Interviewer: The target is a bacterial YcfA-like protein: MSKAEKLLAKMRTNPRGWRIDELETVAKRFGIDVRKTGGSHFVFLHPDSELAVTIPFKRPIKPVYVTQFLALLDDIGAEE

The starting design is an antibody Fv, numbered sequentially along each chain: VH: QVQLQESGPGLVKPSQTLSLTCSFSGFSLSISKIRVGWIRQPSGKGLEWLAYINSKGRTAYNPSLKSRLTISKDTSKNQVSLKITSVTAADTAVYFCARVRLTFLSYWGQGTLVTVSS VL: DIQMTQSTSSLSASVGDRVTITCRASQRIGIYLAWYQQKPGKAVKLLIYYTDNLESGVPSRFSGSGSGTDYTLTISSLQQEDFATYFCQQSYSRPKTFGQGTKLEIK

Here is the predicted structure of the unmutated complex.
């Protein structure tokens, strides 16, 4: 398993305690476009999904945002 | 070993409904990450994407054909079906089903020819 | 709809040649491009996804590149089994569209 696949598997087990760079590593592996908007938020998008996940630059990332990120991955059929 | 196989009627009369079934093995639509789609190729022409369906029943259709297409699944039988209403000679093609992964068609069936003729 | 254009419909080459097949999108599609191989009587095979990622089991002589609107598939040393038709496909927006194909033939 790649680093990104291992991270995804762990996020699915427990959505607490993740950093934005870890989400970016997963996003890159699975073709998710990452945009930084106005210096305050990250936006995660994929053309096969109508979900758009907006995550504030604050650390640590609240579990609700990791759960939304995982929903995007599920919608596009990503596997760990 | 992922495998997909199309089955269809071979010959359909104009104005009728074309029904196709994709039977697959090596994966299951009970897993939330998997999609199955349909593509066709008229003789000597390019490939045309038609539709896909995911494990939750969410569908996507080619907009130019959406009014005539219905994709459905039977998870317990590992089958996905496509119906095309009001067929014409323009619907004559080889029809393929394929497993969709990360927006791309990772495994294809060998295709089944459907001819629309009087 | 995004049109995908493969400017060459047929290409003749010999075993051992380096072959480049091109594909142009009618608008920017980013990384969302794939290459497929089609042989008569066989299932279509995915070669390259996300522009330059080699699908598992595909020989390393295949590679992809490009960005924006211009994309290429390269076969570094052509083998006898590589004679086939090659299609690009965009998945940036619906409907997903394919190039018309480039048939690679024995010279």
């Amino acid at each position: 398993m790649s680093k990104a696949e291992k991270l995804l598997a762990k996020m699915r087990t427990n959505p607490r305690g993740w950093r934005i760079d870890e989400l970016e590593t997963v996003a890159k592996r699975f073709g998710i476009d990452v945009r930084k908007t106005g210096g305050s938020h990250f936006v995660f998008l994929h053309p096969d999904s109508e979900l758009a996940v907006t995550i504030p630059f604050k650390r640590p990332i609240k579990p609700v945002y990791v759960t939304q990120f995982l929903a995007l991955l599920d919608d596009i059929g990503a596997e760990e | 070993q992922v495998q997909l196989q199309e089955s269809g009627p071979g010959l359909v009369k104009p104005s009728q409904t074309l029904s196709l079934t994709c039977s697959f093995s090596g994966f299951s639509l009970s897993i939330s990450k998997i999609r199955v789609g349909w593509i066709r190729q008229p003789s000597g022409k390019g490939l045309e994407w038609l539709a896909y369906i995911n494990s939750k029943g969410r569908t996507a259709y080619n907009p130019s054909l959406k009014s005539r297409l219905t994709i459905s699944k039977d998870t317990s039988k590992n089958q996905v079906s496509l119906k095309i209403t009001s067929v014409t000679a323009a619907d004559t093609a080889v029809y393929f089903c394929a497993r969709v992964r990360l927006t791309f068609l990772s495994y294809w069936g060998q295709g089944t020819l459907v001819t629309v003729s009087s | 709809d995004i049109q995908m254009t493969q400017s060459t419909s047929s290409l003749s080459a010999s075993v051992g040649d380096r072959v480049t097949i091109t594909c142009r999108a009618s608008q920017r599609i980013g990384i969302y491009l794939a290459w497929y191989q089609q042989k008569p009587g066989k299932a279509v095979k995915l070669l390259i996804y996300y522009t330059d990622n080699l699908e598992s089991g595909v020989p390393s002589r295949f590679s992809g590149s490009g960005s924006g609107t211009d994309y290429t598939l390269t076969i570094s040393s052509l083998q006898q089994e590589d004679f086939a038709t090659y299609f690009c496909q965009q998945s940036y927006s619906r409907p997903k569209t394919f190039g018309q194909g480039t048939k690679l033939e024995i010279k």

How does it sit?

Designer: Heavy Arg35 and light Lys96 form salt bridges with target Asp48, and heavy Thr103 hydrogen-bonds to it. Light Tyr32 and Tyr50 cover target Phe30, Gly31 and Pro47, while heavy Leu102 rests against target Phe30 and Ala78. All structures and binding effects here are computed, not measured.

Interviewer: What happens with heavy arginine 101 to tyrosine plus light tyrosine 32 to proline?

Designer: A large predicted loss. Heavy Arg101 only grazes target Glu79, but light Tyr32, in CDR-L1, lies against target Pro47 and hydrogen-bonds to the Gly31 backbone. Proline cannot donate that bond, though this step does not separate the mutations or yield a reliable pose.

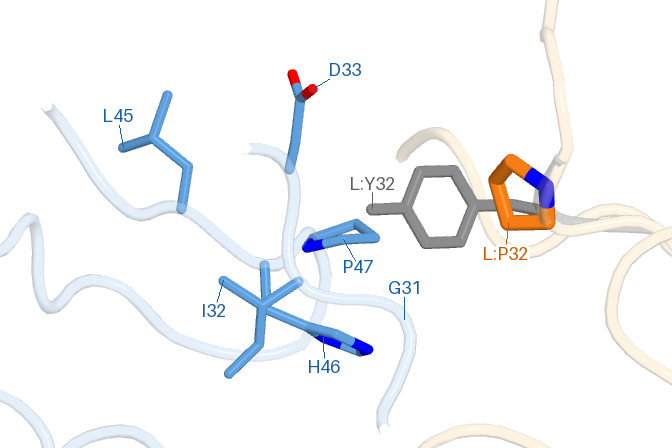
Light tyrosine 32 to proline is overlaid on the earlier pose near target Gly31 and Pro47, with the old side chain gray, the new orange and the target blue. The close-ups each come from a single predicted structure, whose polar contacts are dashed; the discussion ignores those that don't recur across predictions.

Interviewer: And light tyrosine 32 to leucine, alone?

Designer: Also a large predicted loss, with no dependable pose. Leucine is hydrophobic but lacks the ring and hydroxyl, suggesting that greasiness alone is insufficient beside target Pro47.

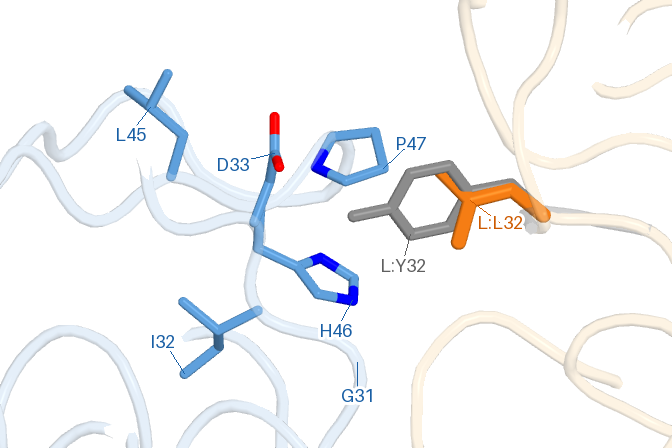
Light tyrosine 32 to leucine is overlaid on the earlier pose near target Gly31 and Pro47.

Interviewer: Heavy arginine 101 to asparagine?

Designer: That brings a predicted loss. Arginine's faint contact from CDR-H3 to target Glu79 hardly explains it, and the variant's placement is uncertain. Positive charge may help near that acidic stretch.

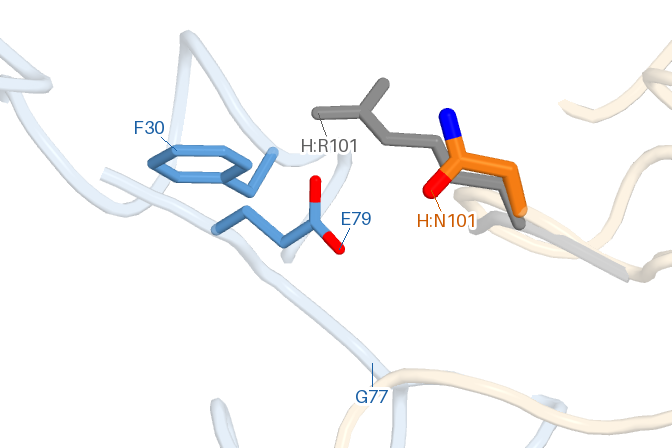
Heavy arginine 101 to asparagine is overlaid on the earlier pose near target Gly77 and Glu79.

Interviewer: What about light tyrosine 32 to arginine?

Designer: The predicted loss is large. Arginine could donate a hydrogen bond, yet no convincing pose emerges. Taken with leucine, this suggests the site prefers a flat ring and a polar tip together.

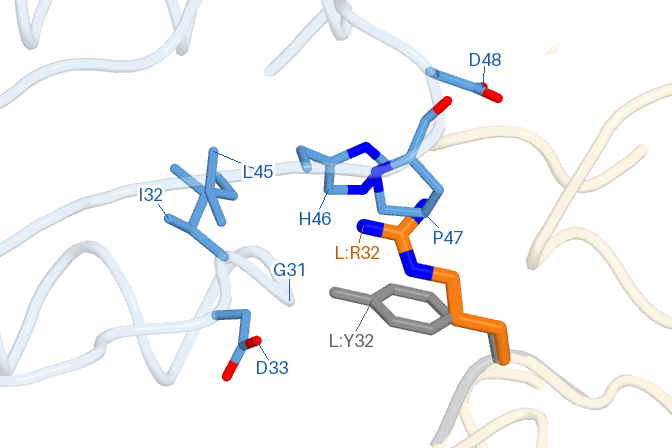
Light tyrosine 32 to arginine is overlaid on the earlier pose near target Gly31, Pro47 and Asp48.

Interviewer: Heavy arginine 35 to lysine?

Designer: A predicted loss, despite the conserved charge. From CDR-H1, arginine pairs with target Asp48 and hydrogen-bonds to the Ile76 backbone, touching both residues. Lysine's position is unresolved, but its shorter side chain probably cannot span them as arginine's broad head does.

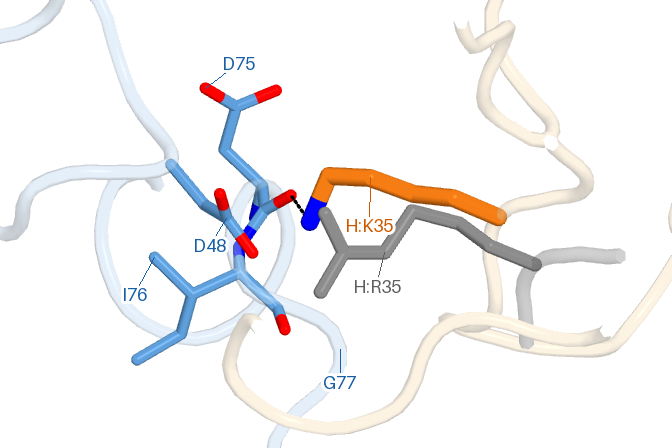
Heavy arginine 35 to lysine appears with target Asp48 and Ile76.

Interviewer: And heavy arginine 35 to methionine?

Designer: Again a predicted loss, without a settled pose. Methionine keeps a long side chain but cannot form the salt bridge. Apparently neither bulk nor charge alone replaces arginine.

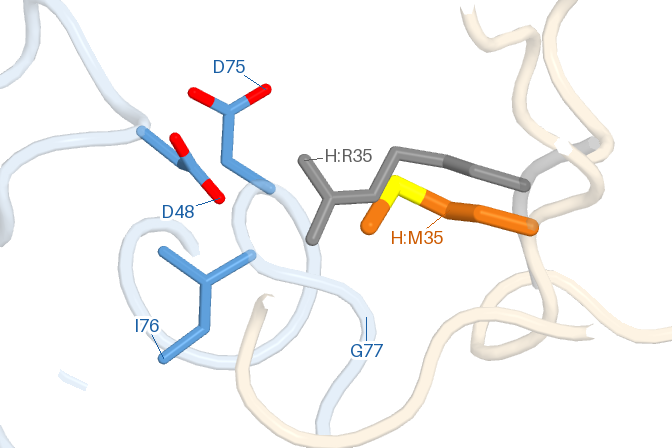
Heavy arginine 35 to methionine appears with target Asp48 and Ile76.

Interviewer: How does light lysine 96 to histidine fare?

Designer: It gives a large predicted loss. Histidine is shorter and mostly neutral, so CDR-L3 probably forfeits its salt bridge to target Asp48, although the new contacts are uncertain.

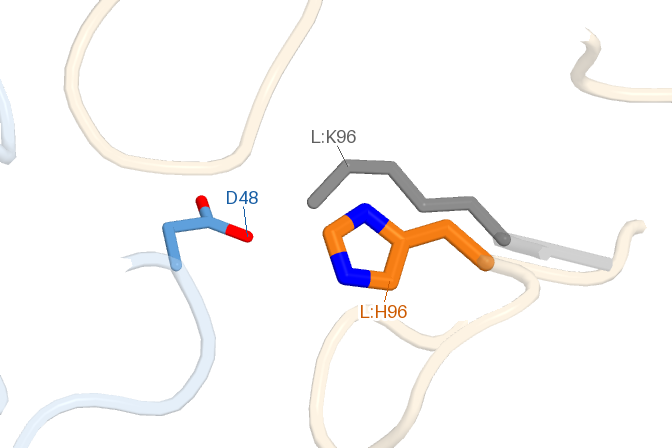
Light lysine 96 to histidine is shown beside target Asp48.

Interviewer: Heavy tyrosine 52 to arginine with light tyrosine 50 to glutamate?

Designer: Together, a large predicted loss and no trustworthy pose. Heavy Tyr52 merely brushes target Asp48. Light Tyr50, in CDR-L2, covers target Phe30 and Gly31 and hydrogen-bonds to His46 and the Phe30 backbone. Losing that ring is a plausible cause, but either mutation could contribute.

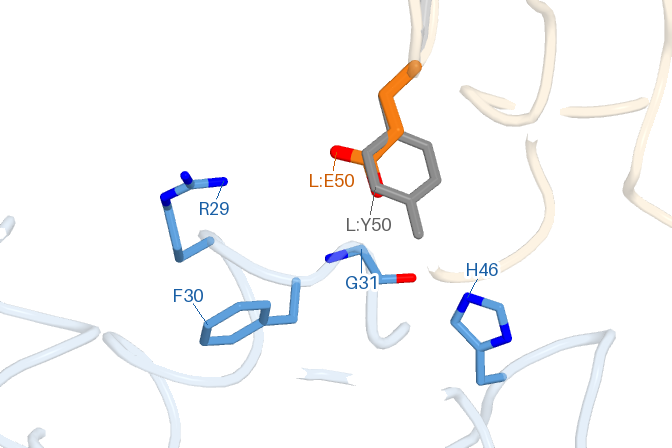
Light tyrosine 50 to glutamate is overlaid on the earlier pose near target Phe30, Gly31 and His46.

Interviewer: Light serine 91 to tryptophan?

Designer: This step is a predicted loss. The small CDR-L3 serine skims target Pro47 and Asp48. Tryptophan may crowd that space, though it cannot be placed reliably.

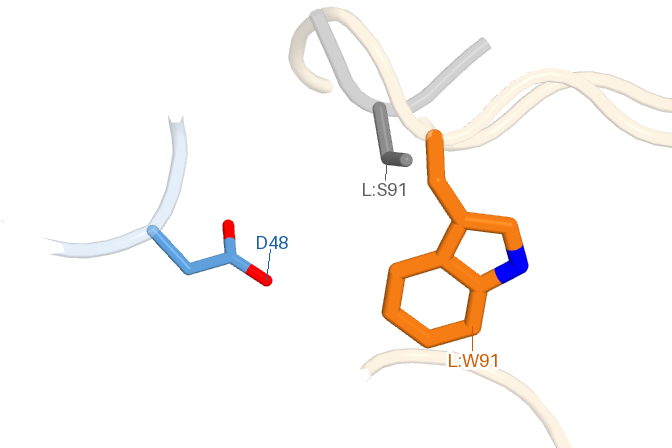
Light serine 91 to tryptophan is shown beside target Asp48.

Interviewer: Heavy lysine 33 to aspartate?

Designer: A loss is predicted. This CDR-H1 lysine touches target Arg12, Gly77 and Glu79. Reversing its charge could relieve repulsion from Arg12, but the target's nearby acids may repel aspartate instead. No firm pose confirms that.

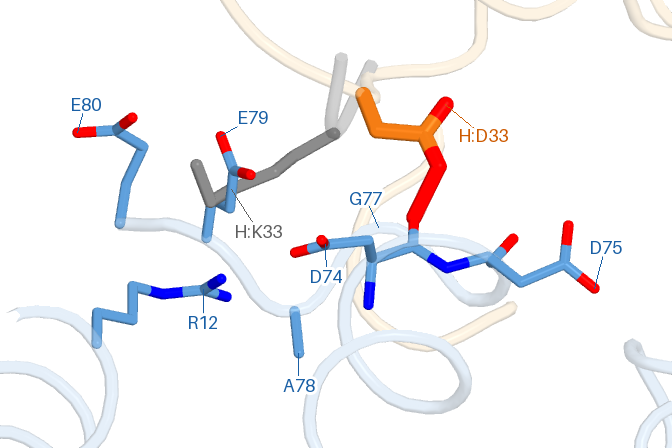
Heavy lysine 33 to aspartate appears with target Arg12, Asp75 and Glu79.

Interviewer: Light asparagine 53 to arginine?

Designer: A large predicted gain, and it becomes the working design. Asparagine has no persistent target contact, whereas arginine reaches from CDR-L2 to hydrogen-bond with the backbone of target Lys28 and Arg29. Those bonds near a helix end seem to outweigh the like charge of target Arg29.

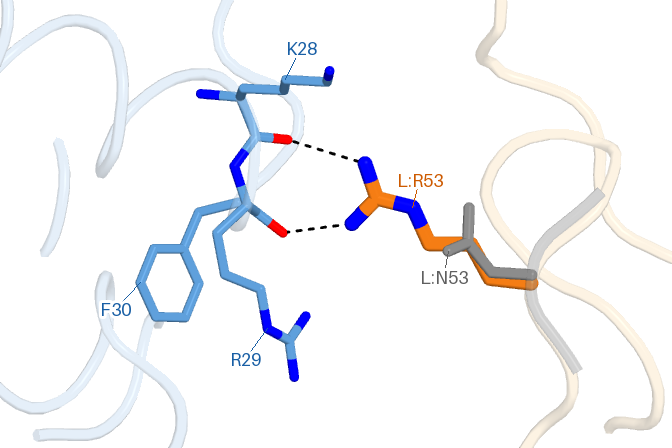
Light asparagine 53 to arginine appears with target Lys28, Arg29 and Phe30.

Interviewer: From there, heavy threonine 103 to alanine?

Designer: Predicted binding is essentially unchanged, so threonine stays. Its packing against target His46 and Asp48 and its side-chain hydrogen bond go, but alanine bonds to Asp48 through its backbone. Elsewhere, light Arg53 gains packing with target Arg29, and heavy Arg35 loses packing with target Asp48. The threonine side chain looks dispensable.

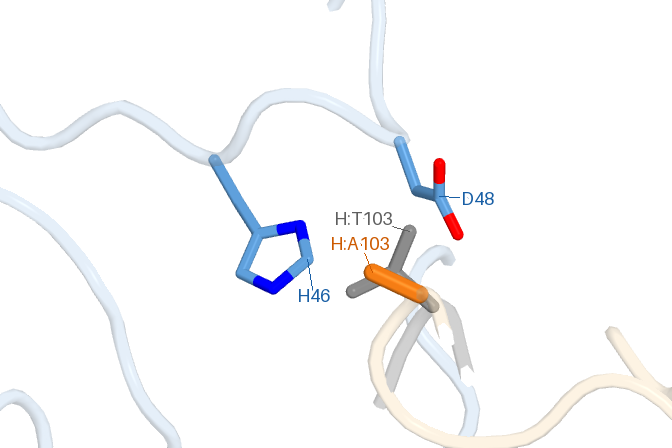
Heavy threonine 103 to alanine is shown beside target His46 and Asp48.

Interviewer: Light tyrosine 50 to glutamine plus light arginine 53 to phenylalanine?

Designer: The pair produces a large predicted loss, leaving the pose undetermined. It removes both the ring over target Phe30 and the donor to the Lys28 and Arg29 backbone. Their shares cannot be separated.

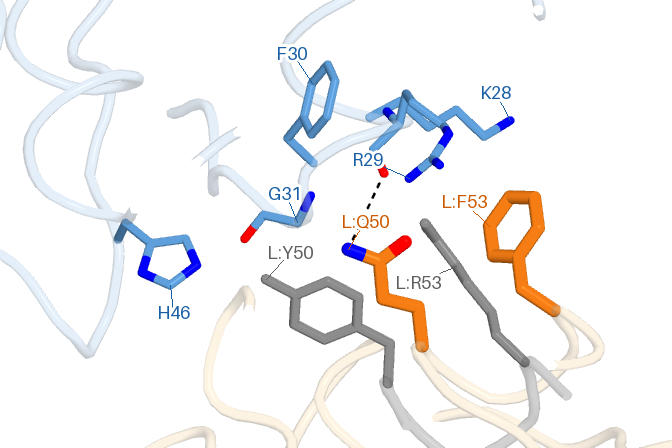
Light tyrosine 50 to glutamine and arginine 53 to phenylalanine appear with target Lys28, Arg29, Phe30 and His46.

Interviewer: Heavy leucine 102 to threonine with light tyrosine 92 to aspartate?

Designer: That is a predicted loss. In the working design, leucine nestles against target Phe30, Ile76 and Ala78, while threonine only grazes Asp48, Ile76 and Gly77. Heavy Thr103 also loses packing with target Asp48. Light position 92 scarcely meets target Pro47 either way, so lost hydrophobic contact is plausible, though the added negative charge may matter too.

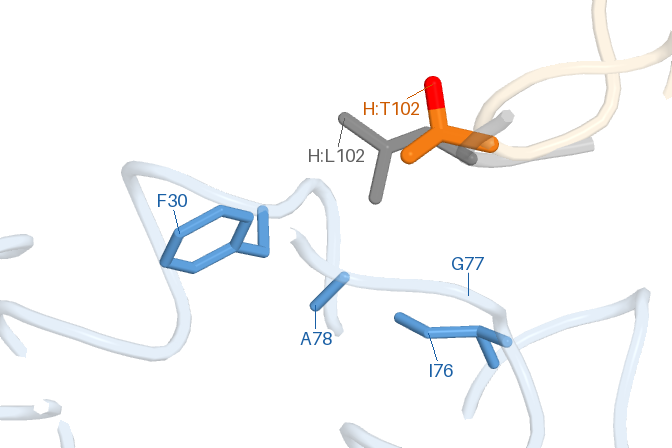
Heavy leucine 102 to threonine appears with target Phe30, Ile76 and Ala78.

Interviewer: Heavy asparagine 54 to lysine?

Designer: It earns a predicted gain and joins the working design. Asparagine just reaches target Asp75 from CDR-H2. Lysine forms salt bridges with target Glu50 and Asp75 and hydrogen-bonds to the Asp48 backbone, so length and positive charge appear to suit this acidic patch.

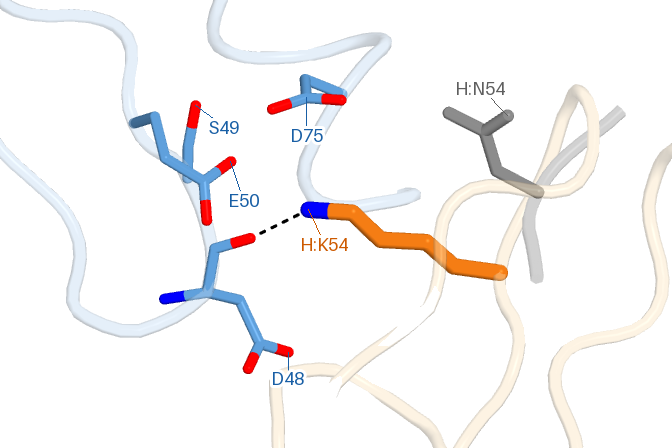
Heavy asparagine 54 to lysine appears with target Asp48, Glu50 and Asp75.

Interviewer: Heavy valine 36 to alanine with heavy threonine 103 to serine?

Designer: A predicted gain, and both are kept. Heavy position 36 has no stable target contact before or after. Serine retains the backbone and side-chain hydrogen bonds that threonine now makes to target Asp48, but sheds its packing. Heavy Lys54 adds a bond to the target Asp75 backbone, while heavy Leu102 leaves target Ile76. These shifts do not clearly explain the gain, and neither mutation can be credited alone.

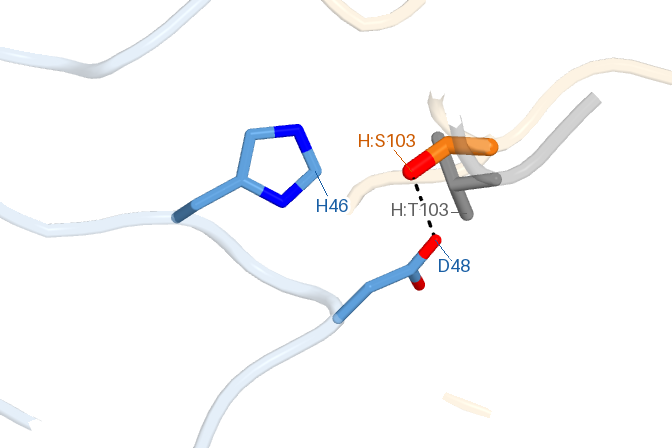
Heavy threonine 103 to serine is shown beside target His46 and Asp48.

Interviewer: Which design ranks best overall?

Designer: The one carrying light Arg53 and heavy Ala36, Lys54 and Ser103, a large predicted gain over the start with a confidently modelled interface: VH: QVQLQESGPGLVKPSQTLSLTCSFSGFSLSISKIRAGWIRQPSGKGLEWLAYIKSKGRTAYNPSLKSRLTISKDTSKNQVSLKITSVTAADTAVYFCARVRLSFLSYWGQGTLVTVSS VL: DIQMTQSTSSLSASVGDRVTITCRASQRIGIYLAWYQQKPGKAVKLLIYYTDRLESGVPSRFSGSGSGTDYTLTISSLQQEDFATYFCQQSYSRPKTFGQGTKLEIK

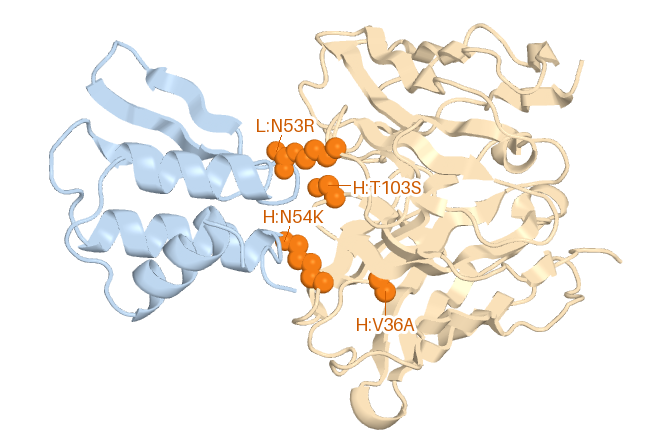
The whole final complex shows the target in pale blue and the binder in pale orange, with side chains that differ from the start as orange spheres.

Interviewer: What does this target want from a binder?

Designer: The predictions favor tyrosines at light 32 and 50 over target Phe30, Gly31 and Pro47, with hydrophobic heavy Leu102 alongside and light Arg53 reaching the target's helix backbone.

They also favor long, positive side chains facing the acids. In the final model, light Lys96 pairs with target Asp48, and heavy Lys54 with target Asp75 but no longer Glu50. Heavy Arg35 now pairs with target Glu80 while still touching Ile76. A small residue at heavy 103 suits target Asp48.

They disfavor replacing those tyrosines, removing or reversing the positive charges, substituting even lysine at heavy 35, and putting a bulky ring at light 91.